# A helical minibinder against sporulation protein YyaC

## The starting design and its site

The starting design is a helical minibinder of 84 residues that rests mainly on its second and fourth helices. Its target is sporulation protein YyaC from Sporotomaculum syntrophicum, possibly just one domain of that protein.

Target sequence: MQQVIEGITKYELFEVYKRILVVCIGTNEIIGDSLGPLVGTMLRDRGFRNVWGTLDKPIGATKVAQYASILPKDKETLIIGVDALNAHDVNLLGYLCVKHAPIWPASSIKQIKNRLPPIGNVSVGMVVTHTRENESSLEYLNAVPKEMIYIGANKIADALEATVKGK

Starting binder sequence: PSEEERIMEKVKKEIREKGKKVKGASPELVELLIDAVKNGFNAYGIKFDEKLMIEILESMLEAVAKGRSLEEILKDFKKVLESL

In silico complex, binder last:
């Protein structure tokens, strides 16, 4: 996806960094939370080794937090977080988002807010669910079409691969 | 099945056995340390090496036995990662 490439290069982060790490948050047990692990698997299959989180070895937000302190925080390392997103507007389903901001693990649950350290310099995601008054977050995540996850993950992986190889 | 996966299976086997003999090293803590070393090598782009990873994990287990906190152990491990 060209938008993801342009979002990253707009901030000139790519030209400053010598090393890129992709942290893909999610699980393979819930289709709506599998975007990150699927992206991670696609990147590993393409030969990229600096990846946390795959379908075979998914990394949930709480597990990442246990040893995130080992992550490089130098100016030479770009850390890109990948996670599924929720939006209030159903018309945003399937949209890809790139931010010059970290990902907050364990989402925006108020009781847990800011208990887990933020991850990354850049965040990439796709809107996979929207808020519904009569459904829990789990029900939203289980209703996500598999095809949407695959298409979105492949677009994100293509963009990240192109960005890395363009250096 | 990657070379990294083959190396990690050997490292896991060795360290799980050694961890049973270490005061303060619960099975959960041992697994966390193993994951931290694996993911640390991936994050810094360091080639997996069975002997080196076992040596690092043995040093971590020794630190556990001496009562060092996980935070202290991981801080020291980060310095090791930065030197490799």

All structures and outcomes here come from structure prediction, and no binding has been measured.

Binder helix 2 runs across the site. Its Leu32 and Ala36 lie against target Tyr67, Asn39 hydrogen-bonds to Tyr67 and the backbone of Trp52, and Ala43 meets Leu21 and Trp52. From binder helix 4, Leu74, Phe77 and Lys78 gather around target Ile70. Charged residues border this patch: binder Glu4 pairs with target Arg44 and Arg49, and binder Asp35 with target Lys63.

## The loop after helix 2 and the helices beside it

Trial 1 puts valine in place of binder Ile46 and tyrosine in place of Phe77, and the result is inferior by the score. Originally Ile46 grazes target Arg49 and Phe77 rests on target Ile70, but the variant cannot be placed on the target with confidence. A hydroxyl may be unwelcome beside a hydrocarbon side chain, or the smaller valine may support the loop less well. The trial cannot separate the two, and both are dropped.

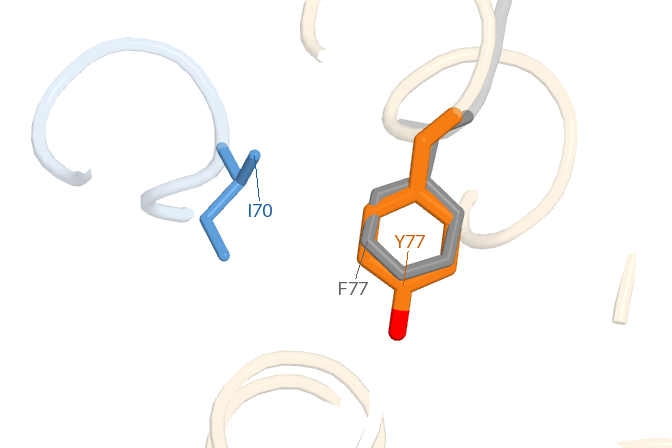
Tyrosine in place of binder Phe77 near target Ile70, with the old side chain gray, the new one orange and target residues blue. Throughout, dashed lines are the polar contacts of just the one model drawn; the text follows the consensus of the predictions, so the two can differ.

In trial 2, aspartate in place of binder Gly45 is predicted to be beneficial. The glycine only brushes target Arg49 and Asn50, whereas the aspartate forms a salt bridge with Arg49. Backbone hydrogen bonds also appear from binder Asn42 to target Asn50 and from binder Ala43 to target Arg19. A negative charge plausibly suits this arginine-bearing edge and helps seat the end of helix 2. Asp45 is carried forward.

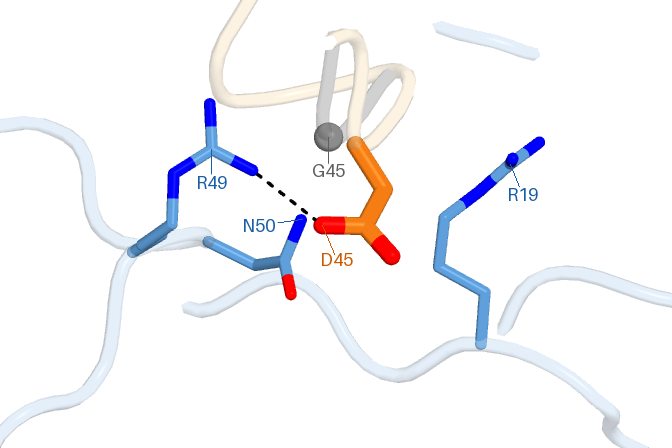
Aspartate in place of binder Gly45, with target Arg19, Arg49 and Asn50.

Trial 3 combines tyrosine in place of binder Asp45 with isoleucine in place of Lys78, and predicted binding is much weaker. No reliable binding arrangement emerges. Tyrosine lacks the charge that pairs with target Arg49, and isoleucine has no amine to reproduce the lysine's hydrogen bonds to the backbone of target Ser69 and Leu71. Either loss could matter, and neither edit is kept.

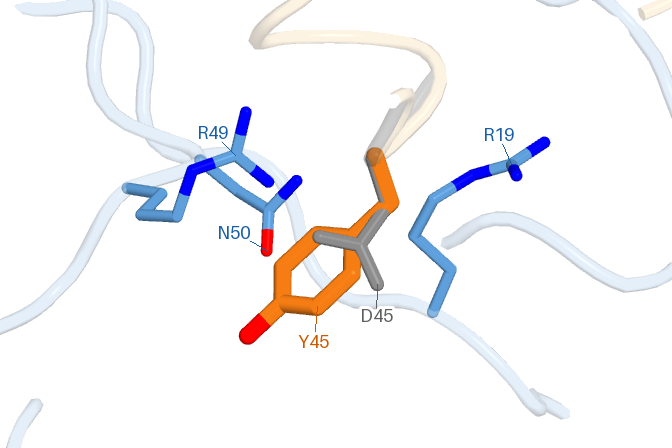
Tyrosine in place of binder Asp45, laid onto the earlier pose, with target Arg19, Arg49 and Asn50.

With methionine in place of binder Leu32 and lysine in place of Gly40, trial 4 is strongly disfavored by the calculation. Beforehand, Leu32 lies against target Gln66 and Tyr67, and Gly40 just reaches target Ile70. Afterward the model is unsure where the binder sits. Methionine is a fairly conservative substitute, so a long, charged chain facing Ile70 is the likelier problem, though it is not tested alone. Both edits are discarded.

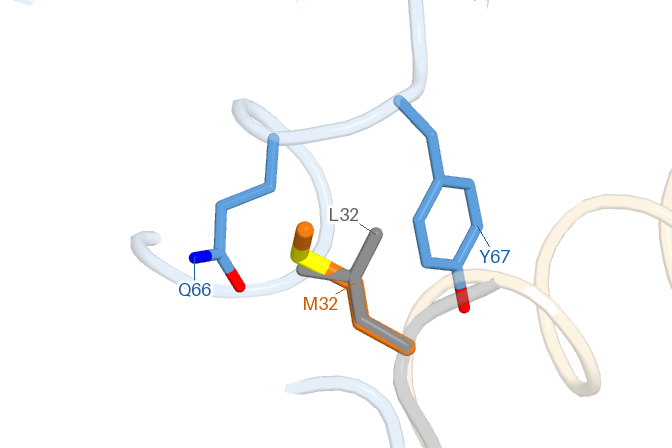
Methionine in place of binder Leu32, laid onto the earlier pose, with target Gln66 and Tyr67.

Trial 5 has isoleucine in place of binder Leu70, and predicted binding is weaker. The leucine lightly touches target Gln66, while the isoleucine makes no consistent contact. Binder Leu32 also loses its packing against Gln66 and Tyr67. The different side-chain shape may shift how the helices meet the target, although so faint an original contact explains little. Leu70 stays.

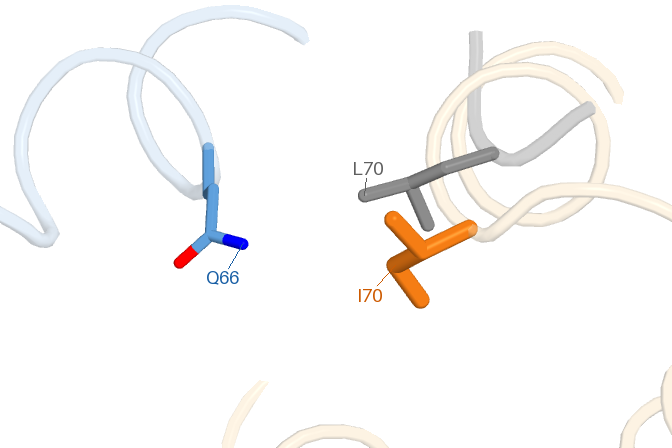
Isoleucine in place of binder Leu70, with target Gln66.

Histidine in place of binder Phe41 and glutamine in place of Phe48, the edits of trial 6, are together predicted to be highly deleterious. Each phenylalanine only skims target Arg49, yet the variant has no dependable position on the target. Those contacts hardly account for so large an effect. The rings may instead support the binder's own core, which polar replacements would weaken. Both phenylalanines remain.

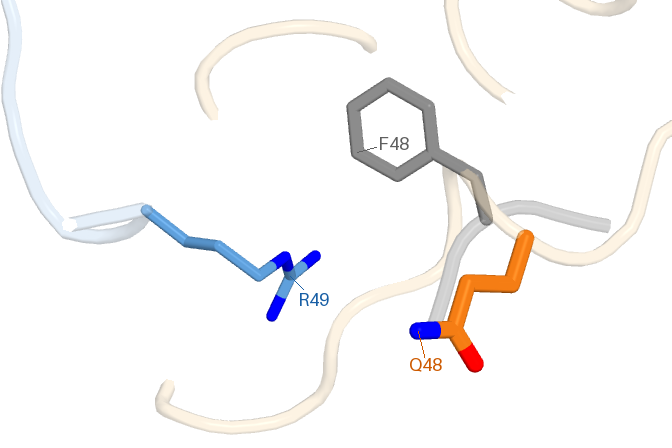
Glutamine in place of binder Phe48, laid onto the earlier pose, with target Arg49.

Trial 7 pairs asparagine in place of binder Asp35 with tyrosine in place of Asp45, and is inferior to the best design so far by the score. Position 35 still meets target Tyr67 but gives up its salt bridge, which by this stage is with Lys57. Tyr45 leans on target Arg19 and Asn50 instead of pairing with Arg49. Removing acids beside these basic residues is a reasonable explanation, and both aspartates are retained. Since this variant still docks, Tyr45 alone probably does not account for trial 3.

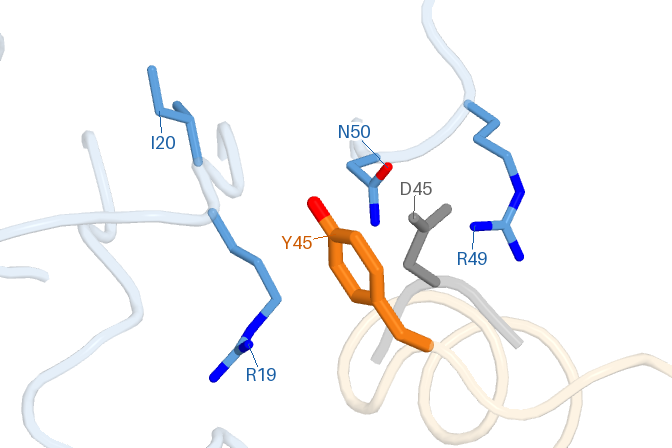
Tyrosine in place of binder Asp45, with target Arg19, Ile20, Arg49 and Asn50.

## Helix 2 and the surface from Tyr67 to Arg49

In trial 8, methionine in place of binder Ala36 is favored by the calculation. Alanine reaches only target Tyr67, while methionine spans Gln66, Tyr67 and Ile70. Nearby hydrogen bonds rearrange, with binder Asp35 replacing Asn39 as the partner of Tyr67 and binder Asn42 gaining a bond to target Trp52. The longer nonpolar chain appears to fill space that alanine leaves empty. Met36 joins the best design so far.

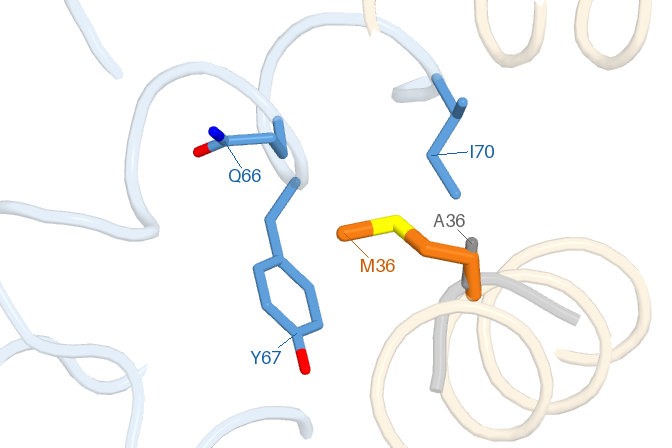
Methionine in place of binder Ala36, with target Gln66, Tyr67 and Ile70.

Trial 9 introduces glutamate in place of binder Lys38 and glycine in place of Asp45, a combination predicted to be neutral. Lys38 sits near the like charge of target Arg44, but the glutamate finds no lasting partner. Asp45, which now rests against target Arg19 without its earlier salt bridge, gives way to a glycine that scarcely reaches it. Relief of repulsion might offset the loss of the aspartate, or neither may matter much in this background. The pair is not adopted.

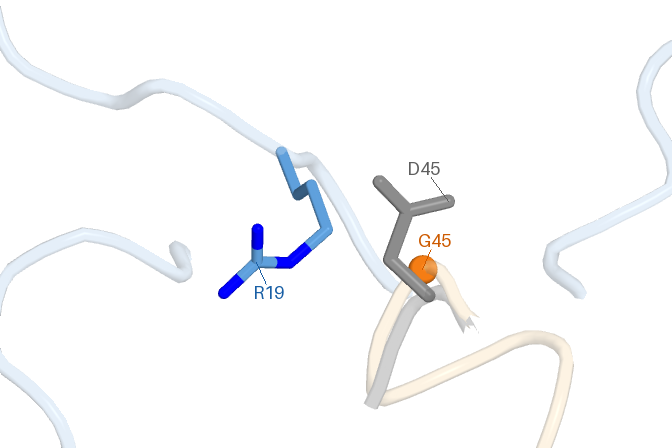
Glycine in place of binder Asp45, with target Arg19.

Tyrosine in place of binder Glu4 and leucine in place of Met36 make trial 10 superior by the score. Position 4 exchanges a salt bridge with target Arg49 for packing against it, and Leu36 covers the same Gln66, Tyr67 and Ile70 as methionine. Binder Asn39 gains a hydrogen bond to target Arg44, while Asn42 loses its bond to target Trp52. Aromatic rings pack well on arginine, and leucine has less flexibility to lose on binding, so either edit could be responsible. Both are carried forward.

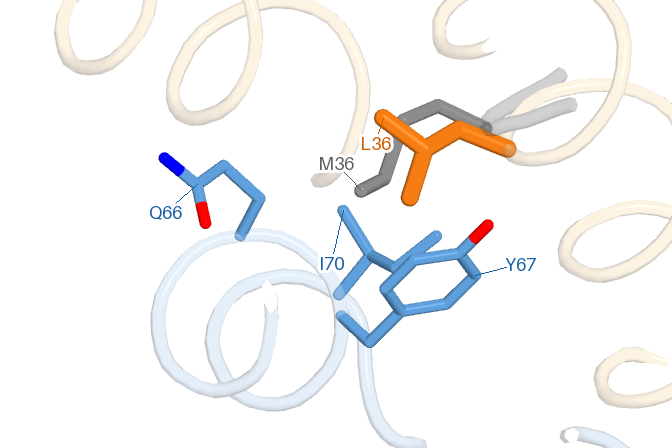
Leucine in place of binder Met36, with target Gln66, Tyr67 and Ile70.

## Around target Trp52 and Pro72

Trial 11 tests glutamine in place of binder Ala43, and predicted binding is far weaker. The alanine nestles among target Leu21, Trp52 and Pro72, with a backbone hydrogen bond to Asn50. With glutamine, the model finds no convincing complex. This single edit suggests a shallow, nonpolar recess that takes a methyl group but not a longer, polar chain. Ala43 is kept.

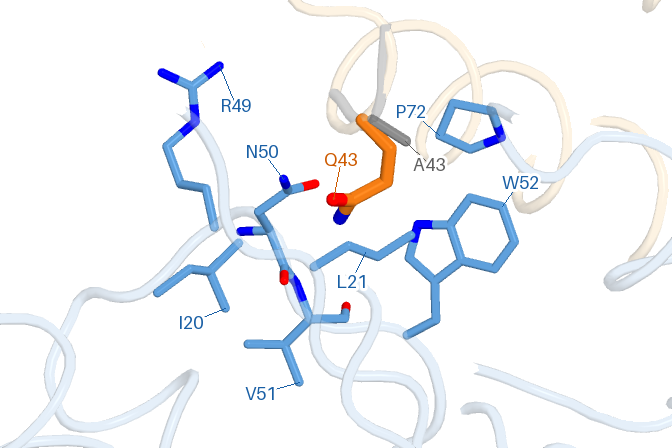
Glutamine in place of binder Ala43, laid onto the earlier pose, with target residues including Leu21, Asn50, Trp52 and Pro72.

For trial 12, phenylalanine in place of binder Lys38 and isoleucine in place of Asn39 are predicted to be severely deleterious. Phe38 removes the like charge near target Arg44 but makes no stable contact. Ile39 packs against target Trp52 and Tyr67, yet lacks the asparagine's hydrogen bonds to Arg44 and the Trp52 backbone. Since Lys38 was replaced without net cost in trial 9, suspicion falls on position 39, though this pair does not prove it. Neither edit is retained.

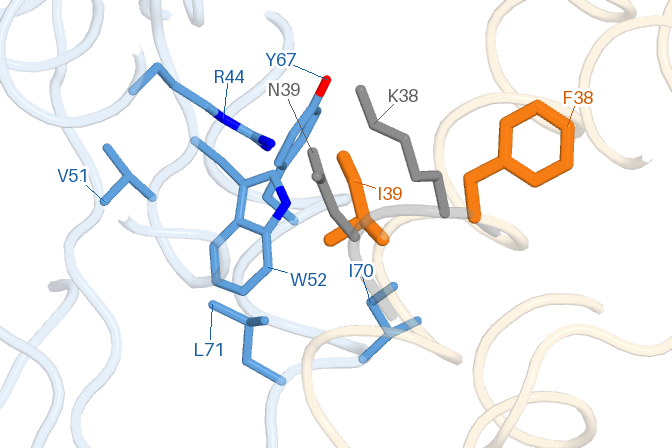
Isoleucine in place of binder Asn39 and phenylalanine in place of Lys38, with target residues including Arg44, Trp52 and Tyr67.

In trial 13, arginine in place of binder Tyr44 leaves the score about level. Like the tyrosine, it hydrogen-bonds to the backbone of target Ile70 and Leu71 and lies against Pro72, although packing on Leu71 is lost. A long side chain ending in a hydrogen-bond donor seems sufficient here, aromatic or not. With no clear gain, Tyr44 stays.

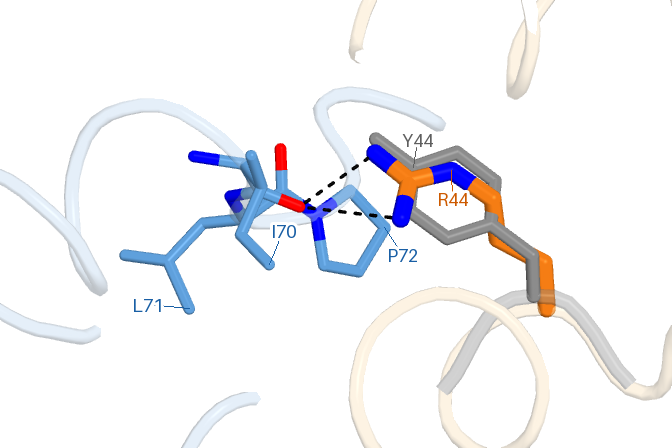
Arginine in place of binder Tyr44, with target Ile70, Leu71 and Pro72.

Trial 14, with isoleucine in place of binder Asn42, is predicted to be neutral. A hydrogen bond to target Arg49 is traded for packing on Asn50, and binder Ala43 loses its backbone bond to Asn50. The shifting partners of Asn42 across the trials fit a position with loose requirements. The asparagine remains.

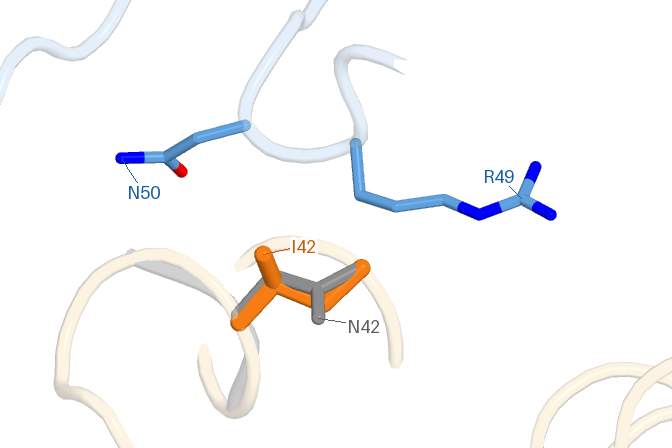
Isoleucine in place of binder Asn42, with target Arg49 and Asn50.

Lysine in place of binder Asn39 is disfavored by the calculation in trial 15. The lysine packs against target Trp52 and Tyr67, but the hydrogen bonds to Arg44 and the Trp52 backbone disappear, and a positive charge now lies near Arg44. Binder Glu31 also loses a salt bridge with target Lys57. Both replacements tried at position 39 offer packing without those hydrogen bonds, which suggests that the compact amide is what suits the spot. Asn39 is retained.

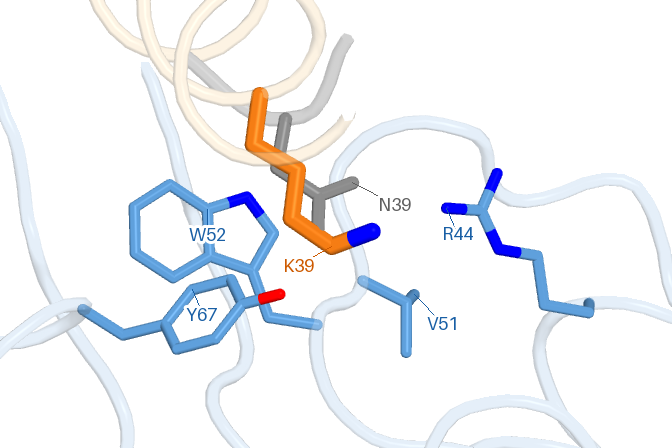
Lysine in place of binder Asn39, with target Arg44, Val51, Trp52 and Tyr67.

## Facing the helix that bears Gln66 and Ile70

Trial 16 puts valine in place of binder Leu70, and predicted binding is essentially unchanged. The leucine by now packs against target Gln66, which valine only grazes, while binder Leu74 gains contact with target Ile70. Valine branches near the backbone just as isoleucine does, so branching alone cannot explain trial 5; the difference in size or in the surrounding design may matter. Leu70 is kept.

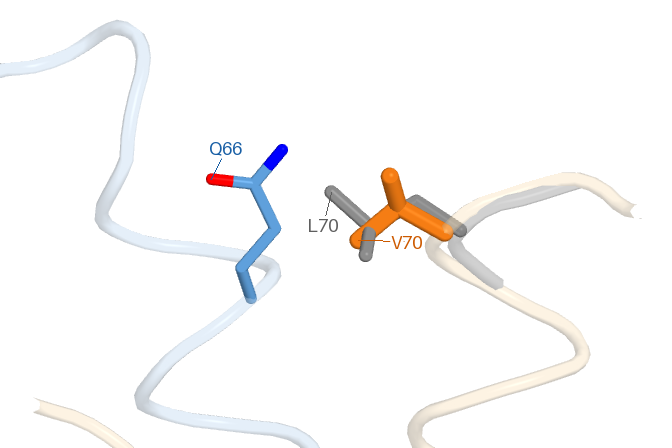
Valine in place of binder Leu70, with target Gln66.

In trial 17, aspartate in place of binder Leu74 is far inferior by the score. The leucine lies against target Gln66, and without it the binder's placement becomes uncertain. A short, charged side chain probably both removes nonpolar packing and is costly to shield from water between the helices. Leu74 stays.

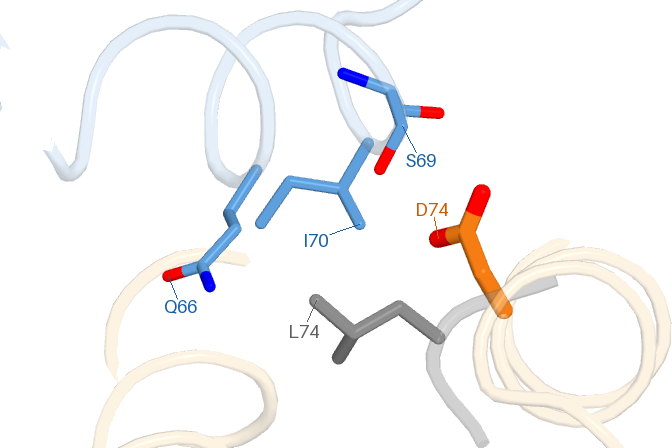
Aspartate in place of binder Leu74, with target Gln66, Ser69 and Ile70.

Trial 18 tries phenylalanine in place of binder Gly40, and the calculation disfavors it heavily. Glycine makes only glancing contact with target Trp52 and Ile70, and the variant yields no trustworthy docked structure. Glycine's sparse contacts probably reflect a close approach of the backbone, with no room for a ring. That reading also fits the lysine of trial 4. Gly40 remains.

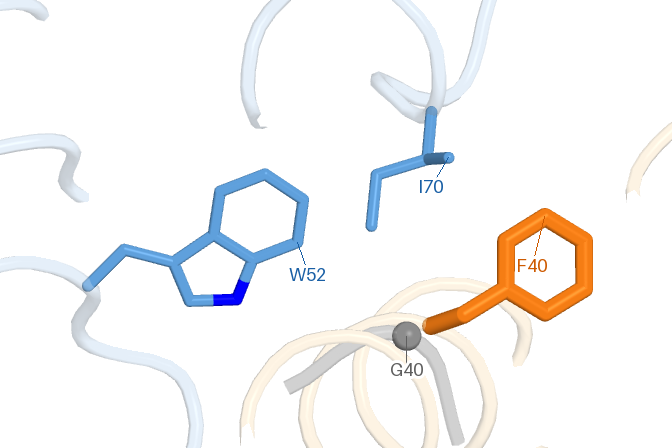
Phenylalanine in place of binder Gly40, laid onto the earlier pose, with target Trp52 and Ile70.

## The whole interface

The best design overall is that of trial 10, which differs from the start by Tyr4, Leu36 and Asp45. It is far superior to the starting design by the score, and its interface is predicted with confidence.

Final binder sequence: PSEYERIMEKVKKEIREKGKKVKGASPELVELLIDLVKNGFNAYDIKFDEKLMIEILESMLEAVAKGRSLEEILKDFKKVLESL

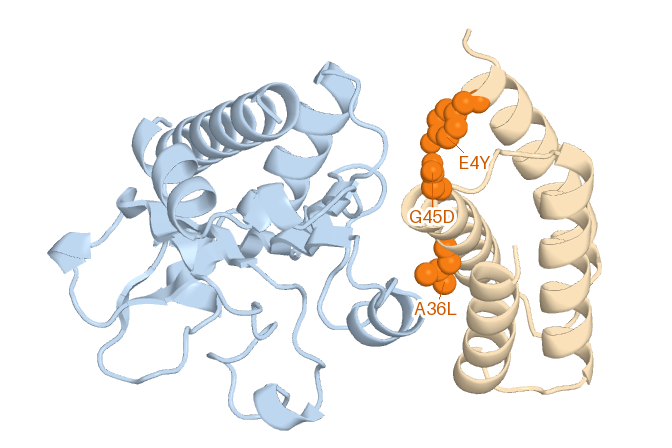
The final complex, with the target pale blue, the binder pale orange and side chains that differ from the start as orange spheres.

The predictions favor a binder whose helix 2 fits closely over target Trp52, Tyr67 and Ile70. Binder position 36 does best with a medium-sized nonpolar side chain, methionine or leucine, while positions 40 and 43 favor the very small glycine and alanine. Position 39 favors asparagine, hydrogen-bonded to target Arg44 and Trp52, and position 44 accepts tyrosine or arginine reaching the backbone of target Ile70 and Leu71. On helix 4, Leu74 supplies packing that aspartate cannot replace.

At the edges, the predictions lean toward acids near the target's basic residues, although binder Asp45 has no steady contact in the final model and the support for Asp35 comes from a paired edit. Tyr4 against target Arg49 is likewise favored only as part of a pair. The calculations argue against bulk at binder positions 40 and 43, lysine or isoleucine at 39, a negative charge at 74, and making both Phe41 and Phe48 polar.